Q: A glutamate on a helix of the target, a DUF465 domain-containing protein from Alphaproteobacteria, faces both chains of an antibody Fv. What surrounds it?

The target sequence is: MDPQMIKRHLAQAEQHVAEGEKHLIRQRELIAKLERDGHDTKEATAFLEQLEEMQGMHVADRDRLKNELRNADRT

The starting Fv is: VH: QVQLVQSGAEVKKPGASVKVSCKAFGYTFTSGLIHWVRQAPGQGLEWVGWISPLYGRTNYAQKFQGRVTMTRDTSISTAYMELSRLRSDDTAVYYCARKDARIRAFDIWGQGTMVTVSS VL: DIQMTQSPSSVSASVGDRVTIACRASESISSYLNWYQQRPGKAPQLLIYAASNLQSGVPSRFSGSGSGTDFTLTINSLQPEDFATYYCQQGLQSPYTFGGGTKLEIK

The predicted pose of the binder on its target:
């Protein structure tokens, strides 16, 4: 695999991880506000679960691409 | 091979605790949630809760809140479920399962761990 | 919590028969309905996800349909290996509840 192509895909994957972290922070803040105000958090907590699952996939993609770049540099 | 391998059967007395392990092979352990599901003898499947291996966050069914603790050790790709203050109606096979986020289903199951609670 | 009602609780059938199993959710789960097969002494195995999609390796005699609250698993031309217990399960939200199961027995 071309190392330049792997570097481009890795940069995209890192951006997805960073965006995913921002979404998680915002959702956790929303849940905390709902709890303080005595509102039901069931729907917001369900969405947080989905965001955490998506983030797991983003991190796995980033880590895979890091390994691919590391292996390509050894040739 | 993608698989989940669980610890062996346990026999406990009422009031004790049990800790079941679930080791992942063949996939990135932190890429998805690990769920726990139990089945009493001759009965159906009952969802216990999940743990996020990436963040360590947990969600428990209300029935188990205060008695169950789920943990993980990412260095050995292993999830744990500990159930305390055991009673006879906790006798069941306990399964761990991976939920595939894309299909929203339990696509990989451990072989199950029989936990027997008897005096 | 979303309750899953499964019927019948058991069915007796012969090899070659067609069997239909129903599952109802207490509120809409869109198409997030899964079906599992459990043979005696074994862990459950995923058959169908998202109401109608066959998991890899599942024979085409299995099919699923439905959306919203009413779902159906159909097994065409039963084979000896199909005699097992079948569970529906909603994959929409925690707690991820299961139907009570349908035991499929040889007649």

A: That is E49, which forms an acidic patch with target E52 and E53. It meets HC L33, W50 and K99, and LC S94 and Y96. HC and LC mark the binder's heavy and light chains, each numbered sequentially. Every structure and binding outcome here is computed rather than measured.

Q: How is affinity affected by HC T to I at position 30, L to K at 33 and K to D at 99?

A: Predicted affinity falls sharply. HC T30 only grazes target G56, but HC L33 rests against target E49 and E53, and HC K99 forms salt bridges with them. The variant has no reliable pose. Aspartate may be repelled by these glutamates, though the replacements cannot be judged separately.

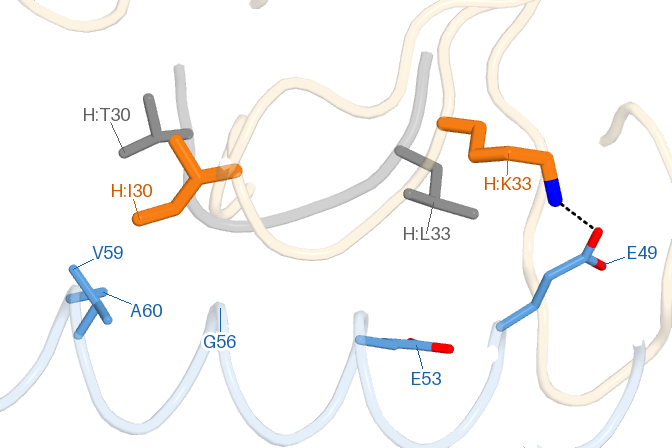
HC T to I at position 30 and L to K at 33 near target E49, E53 and G56, with old side chains gray, new ones orange and target residues blue. In every panel, a dashed line is a polar contact in that particular model; the text follows the consensus of the predictions, so the two can differ.

Q: Might HC G to L at position 32, HC S to N at 52 and LC Q to M at 93 make binding poorer?

A: No, binding is predicted to improve, and all three carry forward. LC M93 lies against target K42, which the glutamine only skims. HC N52 begins to brush target E52, while HC 32 still has no steady contact. HC W50 loses its hydrogen bond to target E49, and HC R57 leaves target L48. No single replacement can take the credit.

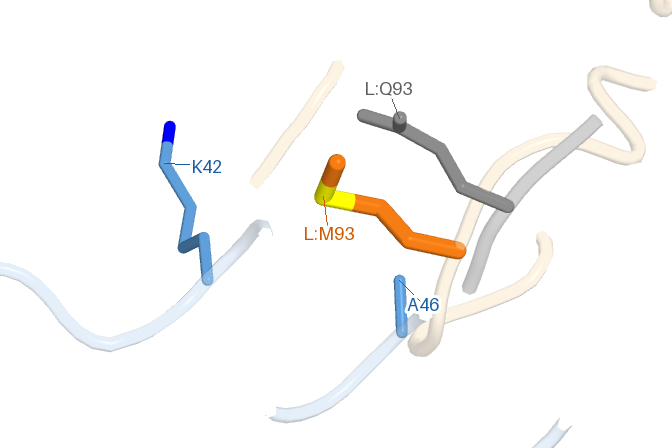
LC Q to M at position 93, with target K42 and A46.

Q: Is the variant with HC R to W at position 102 a better binder than the best design so far?

A: No, it is predicted to be far poorer. The CDR-H3 arginine lies against target M57, and with tryptophan no dependable pose emerges. Perhaps a rigid ring fits badly, or the positive charge matters near an acidic surface.

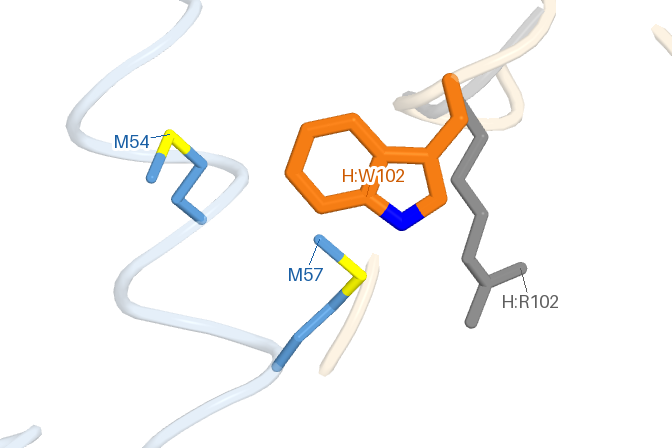
HC R to W at position 102, overlaid on the earlier pose, with target M54 and M57.

Q: Would HC Y to R at position 55 make a stronger or a weaker candidate?

A: Weaker, the prediction suggests. This CDR-H2 tyrosine sits against target L24, and the arginine variant cannot be placed with confidence. An aromatic ring probably suits that leucine better than a charged group does.

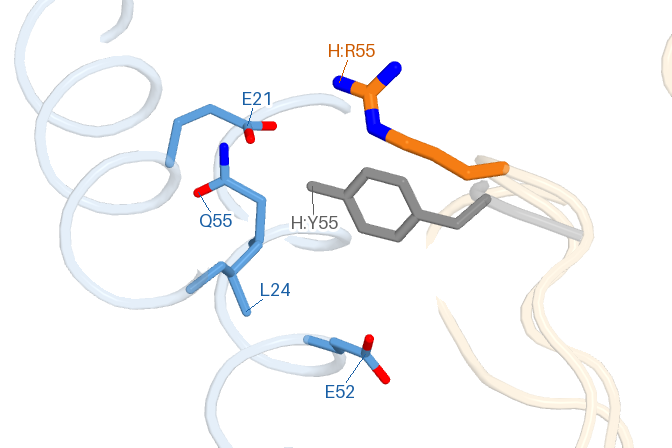
HC Y to R at position 55, overlaid on the earlier pose, with target E21, L24 and Q55.

Q: Do HC S to L at position 31, A to K at 101 and R to I at 102 compromise binding?

A: Yes, severely in the model. Beforehand, HC S31 skims target E53, G56, M57 and A60, HC A101 meets target E53, and HC R102 meets target M57. Crowding is possible, but without a trustworthy new pose the cause stays open.

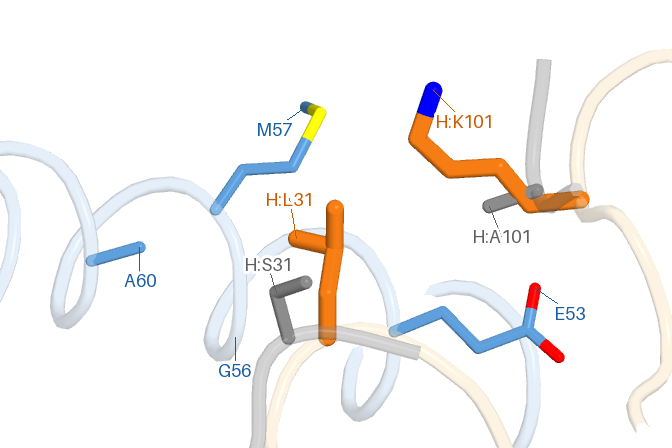
HC S to L at position 31 and A to K at 101, with target E53, G56, M57 and A60.

Q: What is the expected effect of HC K to W at position 99?

A: It is expected to diminish binding greatly. Tryptophan cannot reproduce the lysine's salt bridges to target E49 and E53, and the pose becomes uncertain. Either lost charge or added bulk could be responsible.

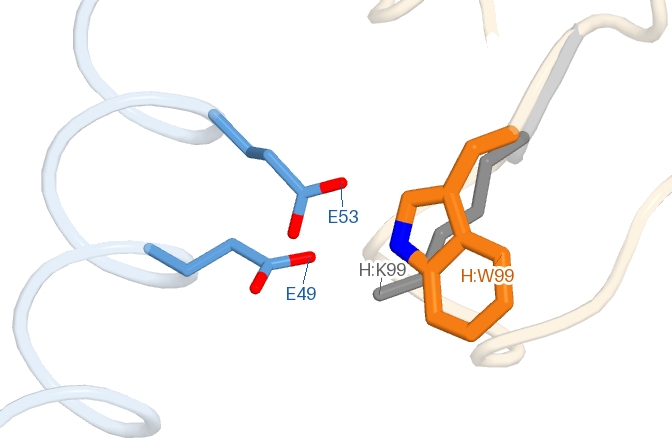
HC K to W at position 99, overlaid on the earlier pose, with target E49 and E53.

Q: How does HC K to A at position 99 affect affinity?

A: Predicted affinity drops steeply, again with no reliable pose. Alanine adds no bulk, so losing the lysine's pairing with target E49 and E53 is the likelier explanation for both variants.

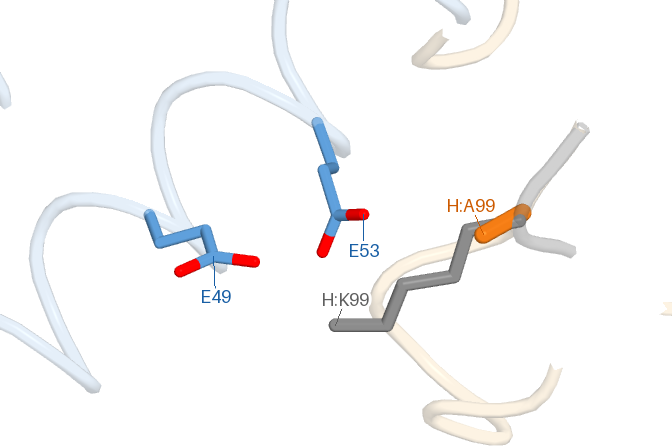
HC K to A at position 99, overlaid on the earlier pose, with target E49 and E53.

Q: Might the variant with HC A to R at position 101 bind more poorly?

A: Yes, much poorer binding is expected. The alanine fits against target E53, while the arginine variant has no clear placement. A positive charge looks attractive beside a glutamate, but there may be room only for something small.

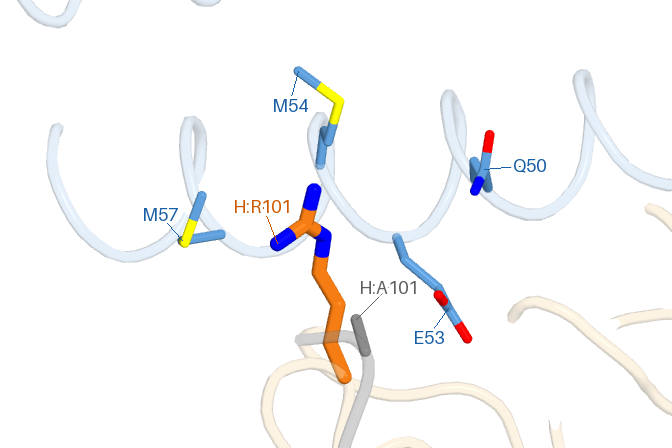
HC A to R at position 101, with target Q50, E53, M54 and M57.

Q: Do HC R to Y at position 102, HC R to L at 104 and LC L to Y at 92 give a better binder?

A: No, a far poorer one is predicted, with an uncertain pose. HC R102 contacts target M57 and HC R104 hydrogen-bonds to target Q50, whereas LC L92 has no steady partner. Removing positive charge from CDR-H3 may hurt, though no replacement is isolated here.

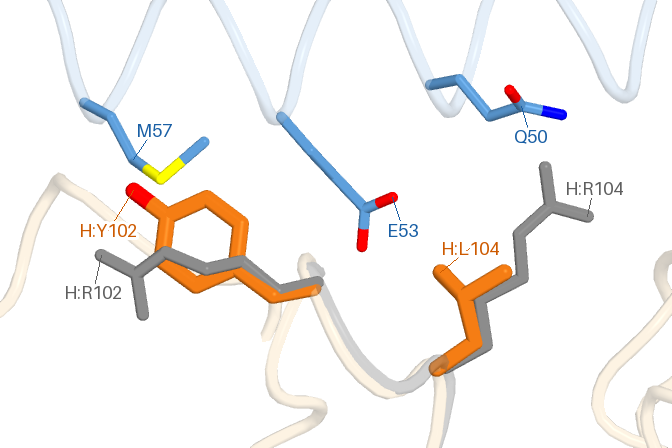
HC R to Y at position 102 and R to L at 104, overlaid on the earlier pose, with target Q50, E53 and M57.

Q: Would HC S to Y at position 31 be a stronger or a weaker candidate?

A: Much stronger, by prediction, and it becomes the best design so far. Where serine only brushes the helix, this CDR-H1 tyrosine lies across target V59, A60 and D63 and hydrogen-bonds to D63. A ring with a polar tip seems well suited to nonpolar residues beside a carboxylate.

Elsewhere, HC W50 regains its hydrogen bond to target E49, HC N52 forms one with target E52, and HC L33 also reaches E52. HC T28 leaves target A60, and LC S94 loses its bond to target E49.

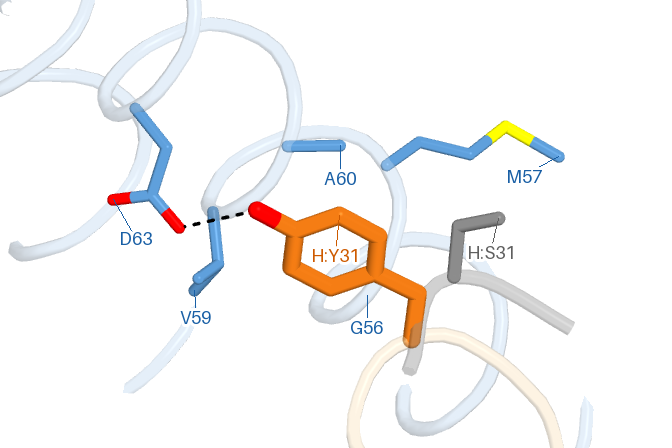
HC S to Y at position 31, with target V59, A60 and D63.

Q: Does HC L to F at position 33 compromise binding?

A: No, predicted binding is about the same, and leucine stays. Either side chain rests on target E49, E52 and E53. Nearby changes may cancel out: HC A101 and R102 gain contact with target M57, for example, while HC Y55 loses a hydrogen bond to target Q55.

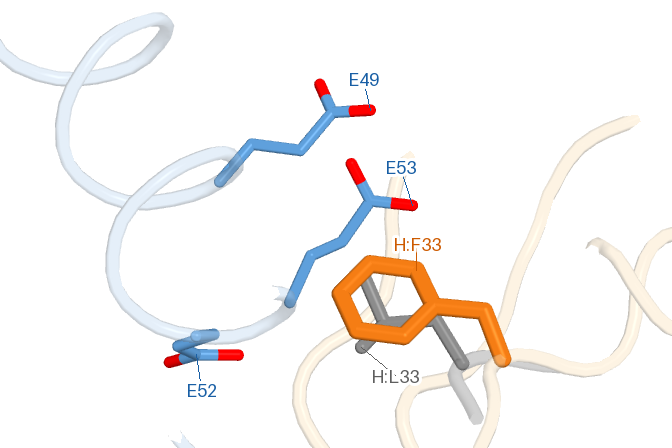
HC L to F at position 33, with target E49, E52 and E53.

Q: What should HC Y to P at position 31 do to binding?

A: It is expected to weaken it greatly. Proline touches target G56 and A60 but gives up V59 and the hydrogen bond to D63, presumably for lack of reach. HC L33 and N52 also lose target E52, although LC S94 regains its bond to target E49.

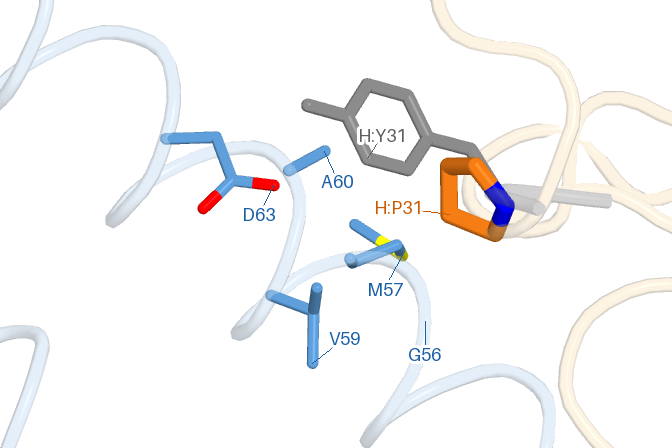
HC Y to P at position 31, with target G56, V59, A60 and D63.

Q: What happens to affinity with HC N to K at position 52, HC K to Y at 99 and LC Y to P at 96?

A: Computed affinity decreases sharply, and no dependable pose remains. The original residues all engage the acidic patch: HC N52 hydrogen-bonds to target E52, HC K99 pairs with target E49 and E53, and LC Y96 hydrogen-bonds to target E49. Any of the replacements could contribute.

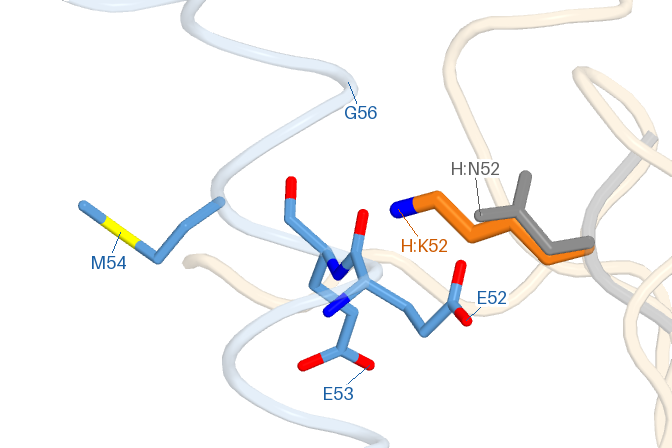
HC N to K at position 52, overlaid on the earlier pose, with target E52 and E53.

Q: Might LC Y to A at position 96 give poorer binding?

A: Yes, far poorer binding is expected. This CDR-L3 tyrosine both presses against target E49 and hydrogen-bonds to it, while alanine makes no lasting contact. LC M93 also loses target A46. LC S94 picks up a bond to target E49, apparently an inadequate substitute.

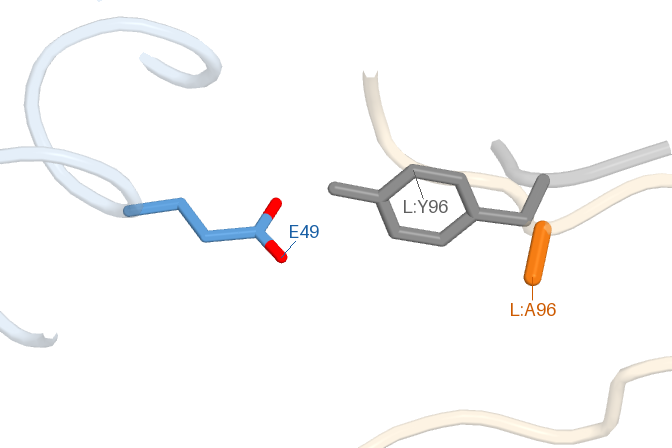
LC Y to A at position 96, with target E49.

Q: Is HC K to Y at position 99, on its own, better than the best design so far?

A: No, it is modelled as a much poorer binder, with no settled pose. Tyrosine can donate a hydrogen bond, but target E49 and E53 seem to need the lysine's charge.

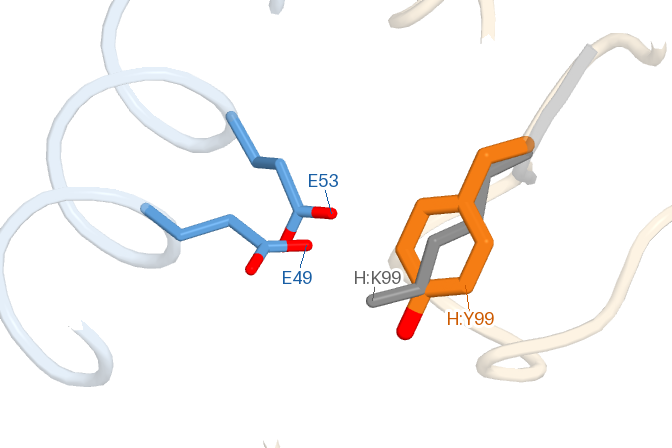
HC K to Y at position 99, overlaid on the earlier pose, with target E49 and E53.

Q: Would HC Y to R at position 31, HC A to I at 101 and LC S to N at 94 make a stronger or a weaker candidate?

A: Far weaker, according to the prediction. HC R31 keeps target A60 but loses V59 and D63, and LC M93 leaves target A46. In return, HC I101 adds target M57 to its E53 contact, and LC N94 hydrogen-bonds to target E49, which serine only grazes. Losing the tyrosine plausibly outweighs these gains, but the effects are not separated.

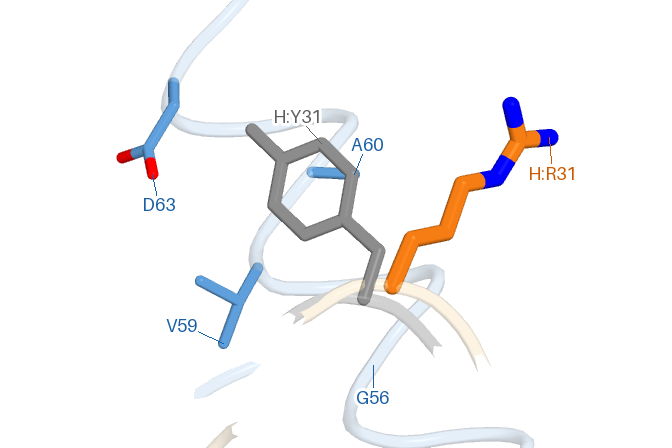
HC Y to R at position 31, with target V59, A60 and D63.

Q: Do HC Y to F at position 55, HC N to Y at 59 and LC Y to D at 96 compromise binding?

A: Yes, predicted binding suffers greatly. HC Y55 hydrogen-bonds to target E21 and Q55 and rests on L24, whereas phenylalanine, lacking the hydroxyl, merely brushes target E52. HC 59 loses its faint touch on target T45, and LC D96 loses target E49, possibly through charge repulsion. The pose shifts and HC Y31 parts from target D63, so the cause is hard to assign.

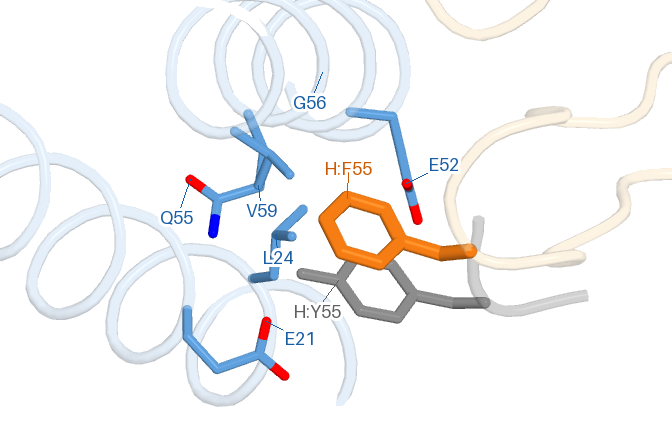
HC Y to F at position 55, with target E21, L24, E52 and Q55.

Q: Which design is best overall?

A: The one combining HC S to Y at position 31, G to L at 32 and S to N at 52 with LC Q to M at 93. It is predicted to bind far better than the start, with a confidently modelled interface.

Its sequence is: VH: QVQLVQSGAEVKKPGASVKVSCKAFGYTFTYLLIHWVRQAPGQGLEWVGWINPLYGRTNYAQKFQGRVTMTRDTSISTAYMELSRLRSDDTAVYYCARKDARIRAFDIWGQGTMVTVSS VL: DIQMTQSPSSVSASVGDRVTIACRASESISSYLNWYQQRPGKAPQLLIYAASNLQSGVPSRFSGSGSGTDFTLTINSLQPEDFATYYCQQGLMSPYTFGGGTKLEIK

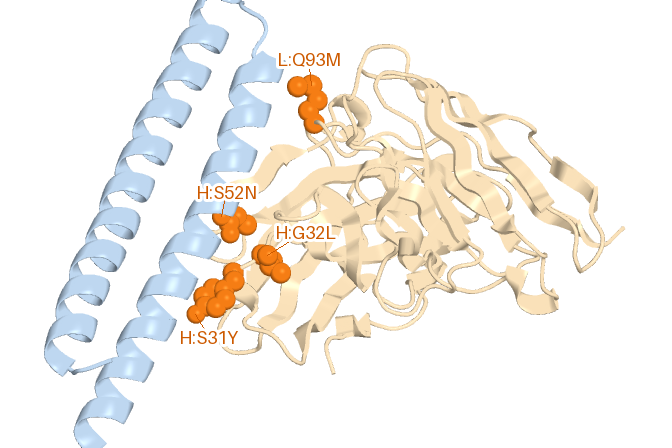
The whole final complex, with the target pale blue, the binder pale orange and side chains that differ from the start as orange spheres.

Q: What does this target want from a binder?

A: The predictions favor positive charge and hydrogen-bond donors placed around the acidic patch: HC K99 for target E49 and E53, LC Y96 and HC W50 for target E49, and HC N52 and R57 for target E52. They also favor tyrosines on the flanks, at HC 31 against target V59, A60 and D63, and at HC 55 against target E21, L24 and Q55. HC 33 accepts leucine or phenylalanine.

HC 101 seems best kept small, and HC 102 kept as arginine, although the final contacts do not explain that arginine's role. The predictions argue against removing the charge at HC 99, trading those tyrosines for small or charged residues, and adding arginine simply because an acidic residue is nearby.